# Side-chain swaps in a nanobody against a mycobacterial cupin

The target is a Cupin 2 conserved barrel domain-containing protein from Mycobacterium, possibly a single domain of it: MHFQPDDIPSLTPDHGSGGMRSIRAGATNMEIGYSWCRTPVDTGPFYKGLPDDTCPCDHYGYVKSGSFRVIYTDGSQELIEDGSVYFIPKGHHFIYDEACELIEFNPHDQLQQLMQHFNVELAKVAEEGDVDSYKPKR

The starting binder is a nanobody of 117 residues: QVQLQESGGGLVQPGGSLRLSCAASGFTSSIRSERWYRQAPGEEREFVAFIKVRSGRINYADSVKGRFTISRDNGKNTLYLQMNSLKPEDTAVYFCVAVLNDGTISWGQGTQVTVSS

Backbone model:
């Protein structure tokens, strides 16, 4: 099986500034995903209320274009640029300082946990139009 | 490990040109790629361009394509940004950024570019 990004089901409202698409790989505990961001975003505020206010999902992936920063629980960070393959353990958040496209492979159970929380936060933004809470603080 | 120093900023009229430089020092063999970002007062930091050291691969933000040219002199460990057809919207502090082989980030202090009539 294979997918073009536009044929992968959307996990988030269709939004010009970014989105997430994902599909479960058969009956496995793995999802095949495509994510993109067009404007600066700090994902940190989305994780408020989760353990340590961080992402509960491991990410395995490849940066197709652009870059992003990973902020770990201890405050350390790294920049993962295009052409990189990566593994990011749970306990993080992302900062997008530039347009970015990611191909990610996520554990299905962990992604479901994230998306339950994430959909509540995205619904707030779509209803209120509060995109400023996503802007990186520097 | 890596220190970055920008230069070449200044005041210029709309339609004018500037060339920014960023000299890298220290453990420069660890630099994987270099980038330009810019930040206007009260705005988020914006990506401008990058260059990868080994492959020479380059990319630009849509807002600067066709007007700005990024380049690197690998022998001098110096990054450049040639900015042509400058607009008032290009007014910002421009930052040089180095991404090291382990993904760590070094930032320059920034150089001011002001485009005003």
């Amino acid at each position: 099986m294979h997918f073009q990004p536009d044929d992968i089901p959307s996990l988030t409202p269709d939004h010009g500034s970014g989105g997430m698409r994902s599909i479960r790989a058969g009956a496995t505990n793995m999802e095949i995903g495509y994510s993109w961001c067009r404007t600066p975003v700090d994902t940190g505020p989305f994780y408020k209320g989760l353990p340590d206010d961080t992402c509960p999902c491991d990410h395995y992936g490849y940066v197709k274009s652009g870059s992003f920063r990973v902020i770990y629980t201890d405050g350390s960070q790294e920049l993962i640029e295009d052409g990189s393959v990566y593994f990011i353990p749970k306990g993080h958040h992302f900062i997008y300082d530039e347009a970015c496209e990611l191909i990610e492979f996520n554990p299905h159970d962990q992604l479901q946990q994230l998306m339950q929380h994430f959909n509540v936060e995205l619904a707030k933004v779509a209803e209120e139009g509060d995109v400023d809470s996503y802007k990186p603080k520097r | 490990q890596v220190q970055l120093q920008e230069s070449g900023g200044g005041l210029v009229q709309p339609g004018g040109s500037l060339r920014l430089s960023c000299a890298a020092s220290g453990f420069t063999s660890s630099i994987r790629s270099e980038r330009w970002y810019r930040q206007a007062p009260g705005e988020e930091r914006e990506f401008v361009a990058f260059i990868k050291v080994r492959s020479g691969r380059i990319n630009y933000a849509d807002s600067v394509k066709g007007r700005f040219t990024i380049s690197r002199d690998n022998g001098k460990n110096t990054l450049y940004l040639q900015m042509n057809s400058l607009k008032p919207e290009d007014t910002a502090v421009y930052f040089c950024v180095a991404v090291l082989n382990d993904g760590t980030i070094s930032w320059g202090q920034g150089t001011q570019v002001t485009v005003s009539s």

Residues are numbered sequentially along each chain, without an antibody numbering scheme. Nothing here is measured in a lab: every structure and every effect on binding is a computed prediction.

The site spans the target's strand residues S67, R69, Q77, L79 and E81 and nearby loops carrying D82, D97 and E98. At the start, the binder's R32, R35, K52 and R57 form salt bridges with the acidic group of E81, D82 and E98. Its CDR3 lies against the target's L79, while framework residues reach toward D97, K135 and R138.

## Candidate 1: F50A

F50A, in CDR2, is expected to help, and it enters the working design. The phenylalanine only grazes the target's D82 and E98, and alanine keeps no steady contact. Elsewhere, the binder's R32 gains a hydrogen bond to the L79 backbone, R35 gains one to S67, and W107 packs against R138, although Y37 stops packing on D97. Removing a bulky, nonpolar ring beside two carboxylates may let the polar neighbors settle more comfortably.

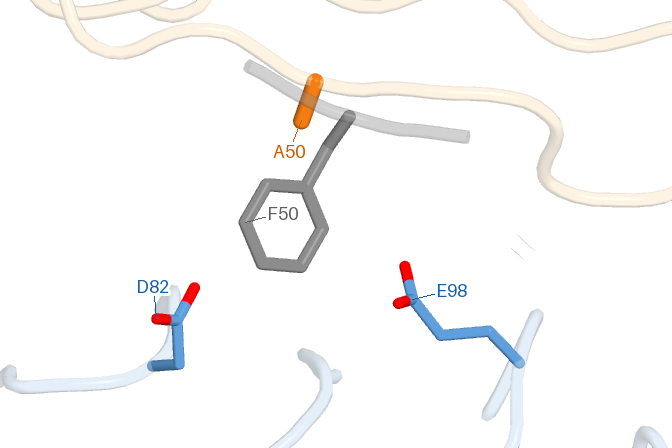
F50A near the target's D82 and E98, with the old side chain in gray, the new one in orange and target residues in blue. Dashes in these pictures mark polar contacts in a single prediction; the text goes by what most predictions agree on, which may be fewer bonds.

## Candidate 2: R32K + K52R + V99L

R32K + K52R + V99L is expected to hurt, so the working design stays as it is. In CDR1, R32 has a salt bridge with the target's E81 and a hydrogen bond to the L79 backbone; the shorter lysine merely brushes E81. In CDR2, arginine at 52 keeps the salt bridge to D82 and adds one to E81, but loses lysine's hydrogen bond to the D82 backbone. In CDR3, leucine at 99 packs on L79 and E81 as valine does. Every charge is conserved, which suggests that shape matters too, but this candidate cannot single out a cause.

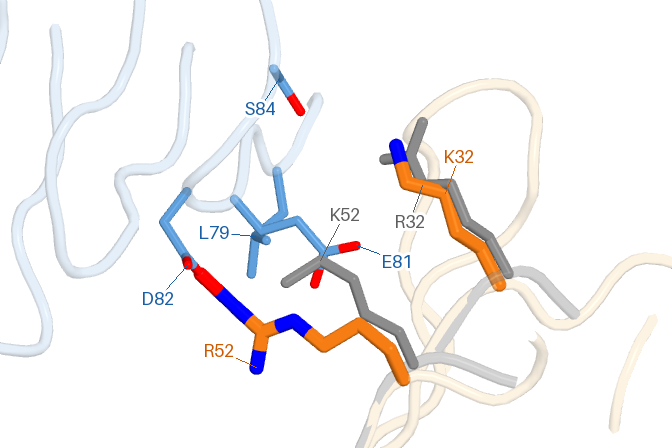
K52R and R32K with the target's L79, E81, D82 and S84.

## Candidate 3: R35L

R35L is expected to hurt badly and is discarded. This CDR1 arginine forms salt bridges with the target's E81 and E98 and a hydrogen bond with S67. Leucine can supply none of these, and the variant has no reliably predicted pose. The likely lesson is that this polar, acidic patch needs a side chain with positive charge and hydrogen-bond donors.

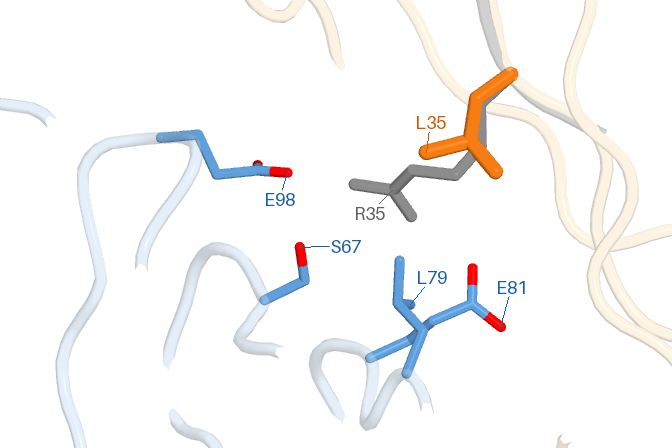
R35L laid onto the earlier design's pose, with the target's S67, L79, E81 and E98.

## Candidate 4: R57N

R57N is expected to make little difference, and the working design keeps its arginine. That CDR2 residue forms a salt bridge with the target's D82, whereas asparagine makes no lasting contact. Meanwhile, the binder's E44 gains a salt bridge with K135. The pairing at 57 seems dispensable, perhaps because the binder's K52 already serves D82.

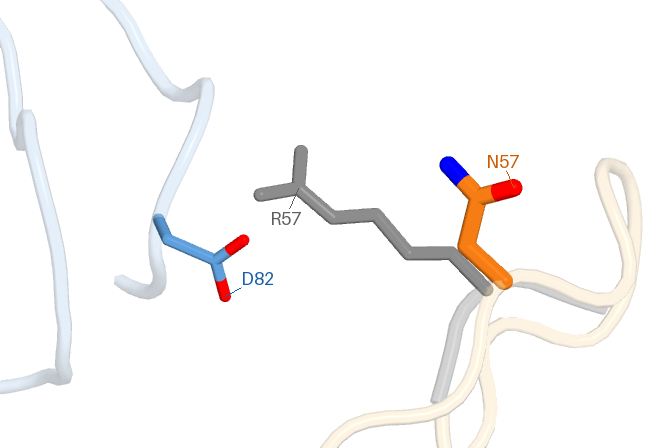
R57N beside the target's D82.

## Candidate 5: I105M

I105M, in CDR3, is expected to help and is carried forward. Isoleucine packs against the target's R69, Q77 and L79; methionine keeps R69 and L79 but lets go of Q77. The binder's K52 gains packing on E81, while W107 loses its packing on R138. A flexible, unbranched chain may fit this strand surface more easily, though the contacts alone do not explain the gain.

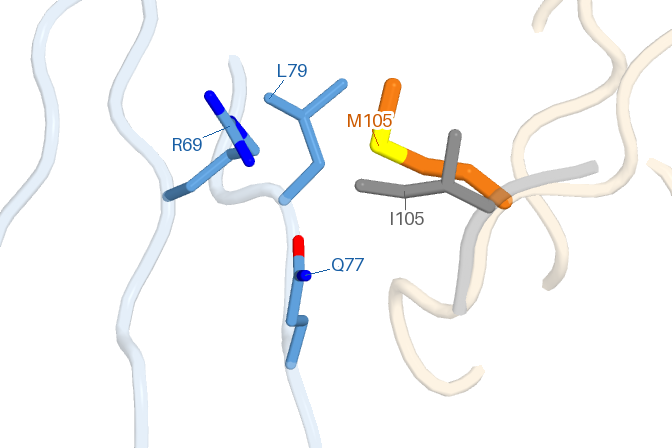
I105M against the target's R69, Q77 and L79.

## Candidate 6: R57N

With M105 in place, R57N is again expected to leave binding about the same, and it is not adopted. The salt bridge to the target's D82 disappears, and this time no new contact appears elsewhere. That strengthens the inference that this ion pair contributes little.

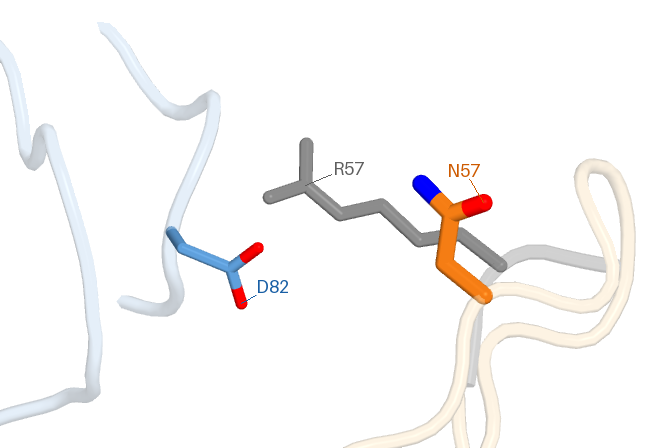
R57N with the target's D82.

## Candidate 7: K52L

K52L is expected to hurt, and lysine stays. K52 packs on the target's E81 and forms a salt bridge with D82, while leucine only skims both. The binder's R57 gains packing on D82, and E44 moves from K135 to K137, without making up the loss. Two neighboring acids probably suit a long, charged side chain better than a hydrocarbon. Of the two bridges to D82, the one from K52 appears to matter more in this pose.

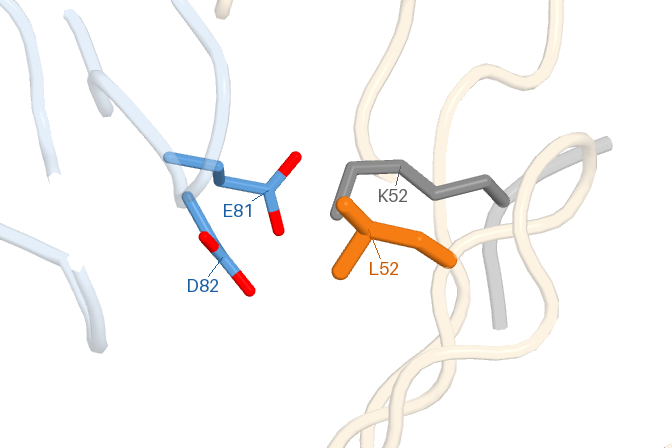
K52L next to the target's E81 and D82.

## Candidate 8: V99L

On its own, V99L is expected to hurt, so it is set aside. Valine and leucine both pack on the target's L79 and E81, and the contacts give no reason for the decline. The smaller valine may simply fit the space better. This swap could also account for some of the loss in candidate 2.

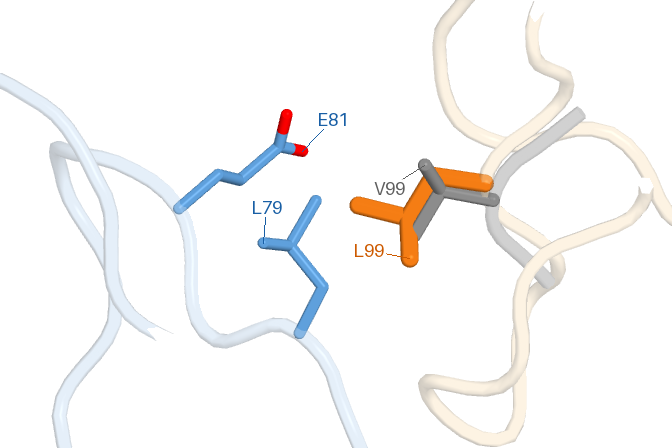
V99L against the target's L79 and E81.

## Candidate 9: S33H

S33H is expected to hurt severely, and the working design is unchanged. The CDR1 serine donates a hydrogen bond to the target's E81; with histidine, no dependable pose emerges. Histidine can form hydrogen bonds, but its rigid, mostly uncharged ring may be unable to place a donor where this site needs one.

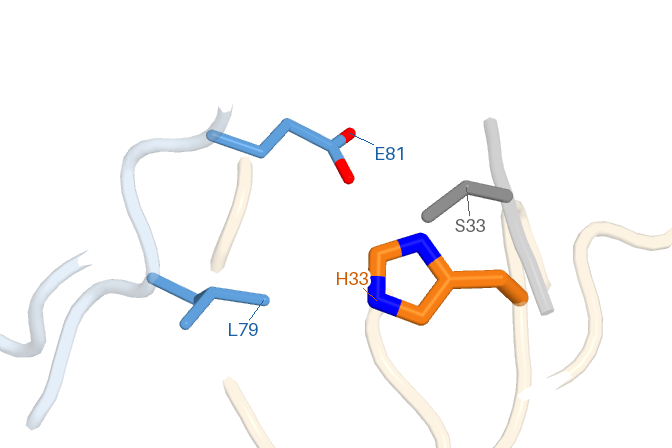
S33H laid beside the target's L79 and E81.

## Candidate 10: S33R + N101R

S33R + N101R is expected to help, and both swaps join the working design. Where serine offers a hydrogen bond to E81, R33 forms salt bridges with the target's E81, D82 and E98, hydrogen-bonds to the G66 backbone and packs on S67. In CDR3, N101 has no steady contact, and R101 just reaches L79.

The pose shifts. The binder's R35 gives up L79 and its salt bridge with E81 but packs on E98, and K52 loses its salt bridge with D82. Framework residue Y37 gains a hydrogen bond to the D97 backbone, and F47 packs on A99. A flexible, positive side chain suits this cluster of acids, so R33 is the plausible source of the gain, although neither swap is tested alone. Its fit also suggests that bulk alone is not histidine's problem at 33.

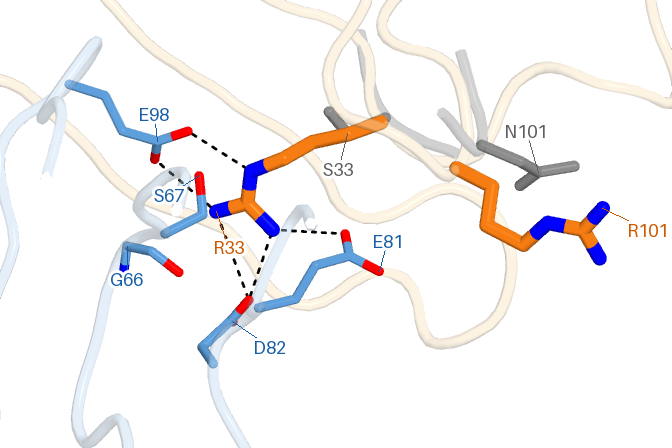
S33R and N101R, with the old binder laid onto the new pose and the target's G66, S67, E81, D82 and E98 drawn.

## Candidate 11: R35L + R57P + G103E

R35L + R57P + G103E is expected to hurt greatly and goes no further. No trustworthy pose remains. Leucine removes R35's bonds to the target's S67 and E98. Proline removes R57's salt bridge to D82 and its hydrogen bond to the K64 backbone. Glutamate adds bulk and charge where the CDR3 glycine lightly touches R69, Q77 and L79. R35L is very damaging by itself in candidate 3, so the other two swaps cannot be judged here.

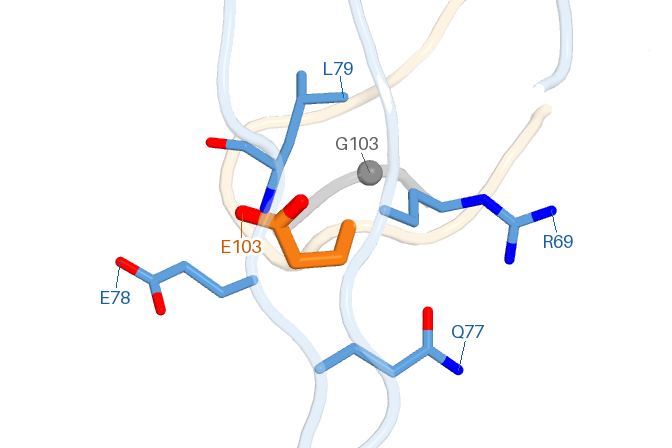
G103E near the target's R69, Q77, E78 and L79.

## Candidate 12: D102V + G103W

A large loss is the prediction for D102V + G103W: the pair is expected to hurt and is dropped. In the working design, the backbone of D102 hydrogen-bonds to the target's Q77, and G103 sits beside the same strand. The variant has no convincing pose. Two hydrophobic side chains, one very large, could crowd or reshape this part of CDR3, but their effects are not separated.

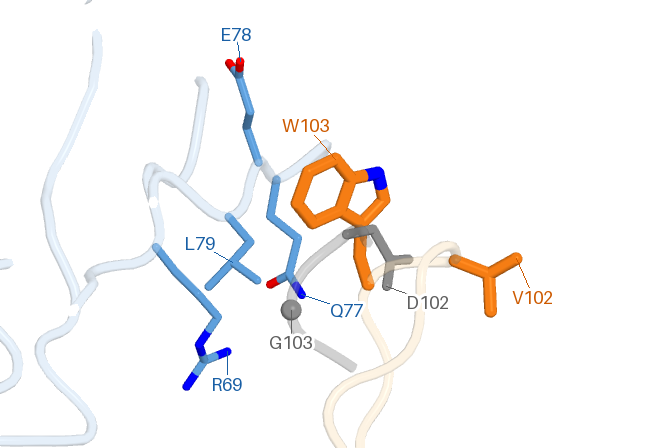
G103W and D102V laid onto the earlier design's pose, with the target's R69, Q77, E78 and L79.

## Candidate 13: G103S

G103S is expected to hurt sharply, so glycine is retained. G103 makes only faint contact with the target's R69, Q77 and L79, yet even serine leaves the pose uncertain. Glycine allows close approach and backbone angles that other residues resist, and either property could matter here. Both explanations also fit the variants carrying glutamate or tryptophan at 103.

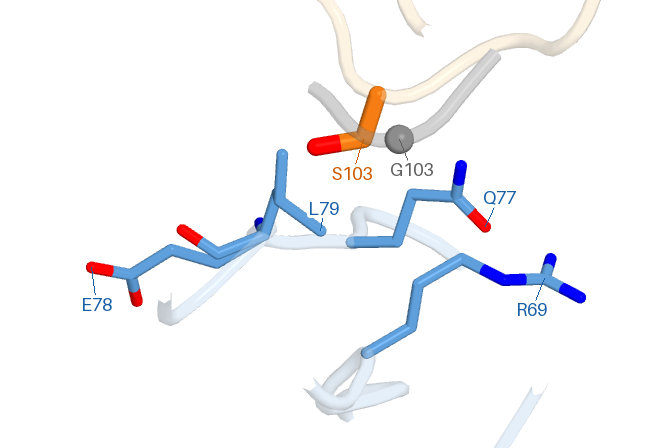
G103S laid onto the earlier design's pose, with the target's R69, Q77, E78 and L79.

## Candidate 14: R35H + R101W

R35H + R101W is expected to hurt considerably and is not kept. The variant lacks a reliable pose. Histidine has neither the reach nor the dependable charge that R35 brings to the target's S67 and E98, while tryptophan replaces an arginine that scarcely meets L79. Given R35L, position 35 is the stronger suspect, though 101 may contribute.

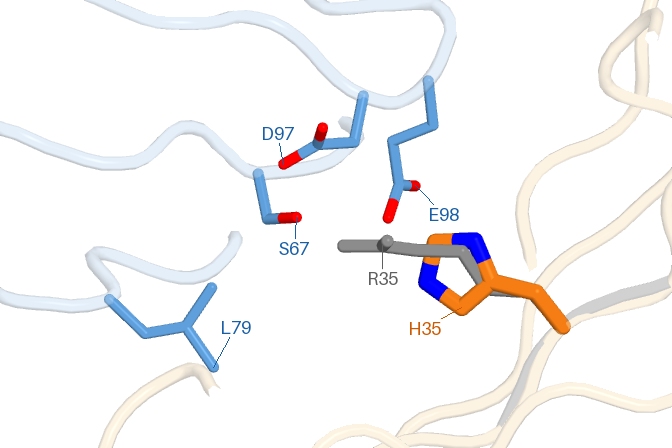
R35H laid onto the earlier design's pose, with the target's S67, L79, D97 and E98.

## Candidate 15: R57N + I58T + L100I

R57N + I58T + L100I is expected to help, and the trio becomes part of the working design. Asparagine hydrogen-bonds to the target's D82, replacing arginine's salt bridge and packing there and giving up the bond to the K64 backbone. Neither residue at 58, in CDR2, makes steady contact, and both residues at 100, in CDR3, only graze L79.

Elsewhere, the binder's R33 gains a hydrogen bond to S67, R101 forms a backbone-to-backbone hydrogen bond with L79, and M105 packs on D97. The benefit may be indirect, through small adjustments of the loops. R57N is neutral before the pose shift and is not tested alone after it, so no single swap earns the credit.

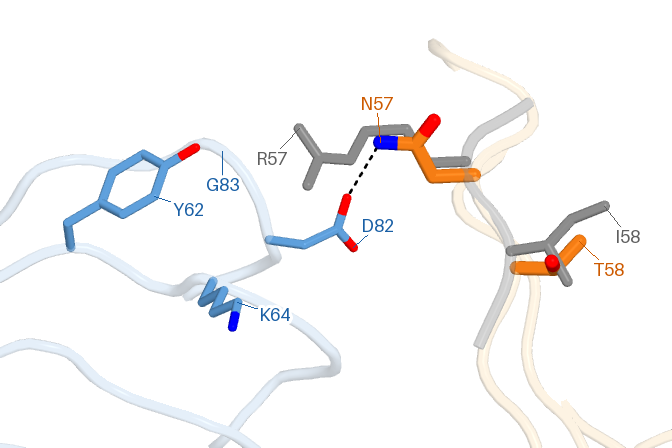
R57N and I58T near the target's Y62, K64, D82 and G83.

## Candidate 16: D102N

D102N is expected to hurt a great deal, and aspartate stays. No reliable pose survives this nearly shape-preserving swap. D102 bonds to the target's Q77 through its backbone, which asparagine shares, so the contact does not explain the result. The carboxylate may help hold the CDR3 loop in shape, a role valine could not fill either.

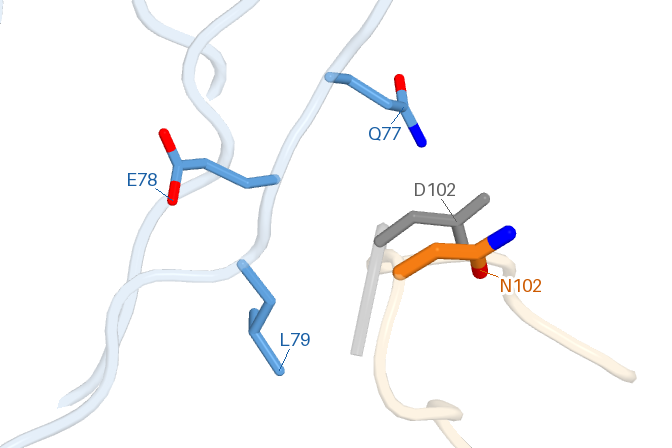
D102N laid onto the earlier design's pose, with the target's Q77, E78 and L79.

## Candidate 17: R32Y + R35N + V99I

R32Y + R35N + V99I is expected to hurt heavily, leaving the working design in place. The binder's R32 now only brushes the target's L79 and E81, V99 packs on L79, and R35 holds S67 and E98. After the swaps, the pose is too uncertain to read. Asparagine is short and neutral, so losing the E98 salt bridge is a plausible cause, but the other swaps may share the blame.

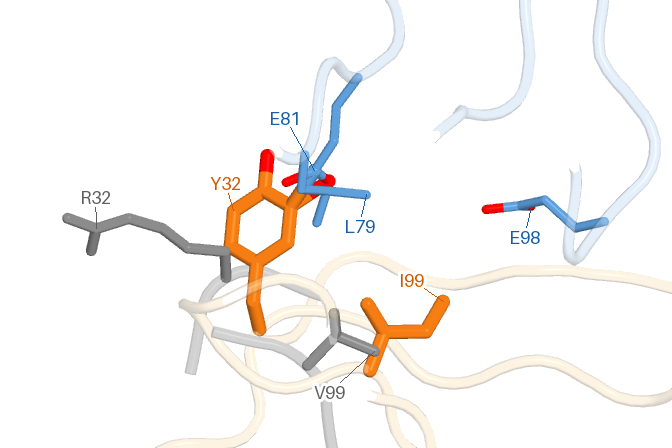
R32Y and V99I with the target's L79, E81 and E98.

## Candidate 18: R33H + R35L

R33H + R35L is expected to hurt markedly and is rejected. H33 keeps a hydrogen bond to the target's S67 and packs on L79, but loses the G66 contacts and the salt bridges to E81, D82 and E98. L35 packs on D97 instead of bonding to S67 and E98. The binder's F47 and N59 also lose packing on A99 and G66, respectively, while M105 gains it on R69. The new packing apparently cannot compensate for stripping both arginines from the acidic patch.

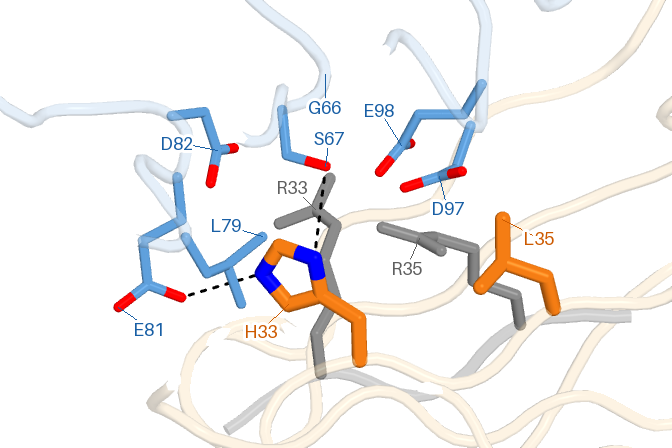
R33H and R35L with the target's G66, S67, L79, E81, D82, D97 and E98.

## The final design

The best design is candidate 15, which carries S33R + F50A + R57N + I58T + L100I + N101R + I105M. It is predicted to bind far better than the starting nanobody, and its interface is modelled with confidence.

Its sequence is: QVQLQESGGGLVQPGGSLRLSCAASGFTSSIRRERWYRQAPGEEREFVAAIKVRSGNTNYADSVKGRFTISRDNGKNTLYLQMNSLKPEDTAVYFCVAVIRDGTMSWGQGTQVTVSS

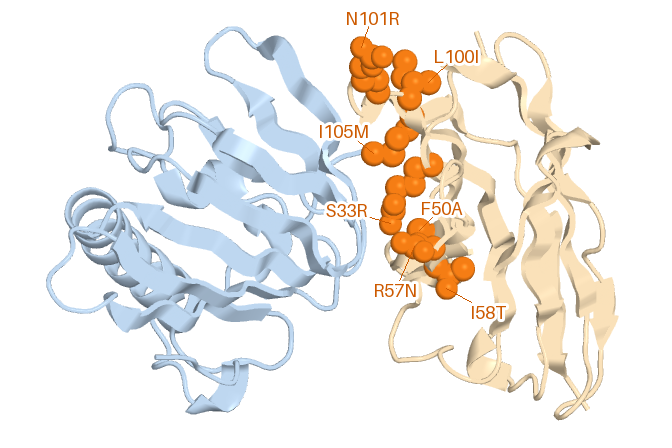
The final complex, with the target in pale blue, the binder in pale orange and the side chains that differ from the start as orange spheres.

## What this target wants from a binder

Above all, the predictions favor long, positive side chains facing the target's E81, D82 and E98. The binder's R33 reaches all three, R35 reinforces E98, and both hydrogen-bond to S67. Lysine is preferred to leucine at 52, while a neutral asparagine suffices at 57.

Along the target's Q77 and L79, they favor a close CDR3 fit: valine at 99, backbone hydrogen bonds from 101 and 102, aspartate at 102 and glycine at 103. Methionine is preferred to isoleucine at 105, and alanine to phenylalanine at 50. Around this core, the binder's Y37, F47 and N59 engage the D97–A99 loop, D62 pairs with R38, and W107 packs on R138, though none of these binder positions is varied.

The predictions argue against giving up R35, placing histidine at 33, or lengthening V99 to leucine. They also warn against changing D102 or G103, where even conservative swaps carry a large predicted cost.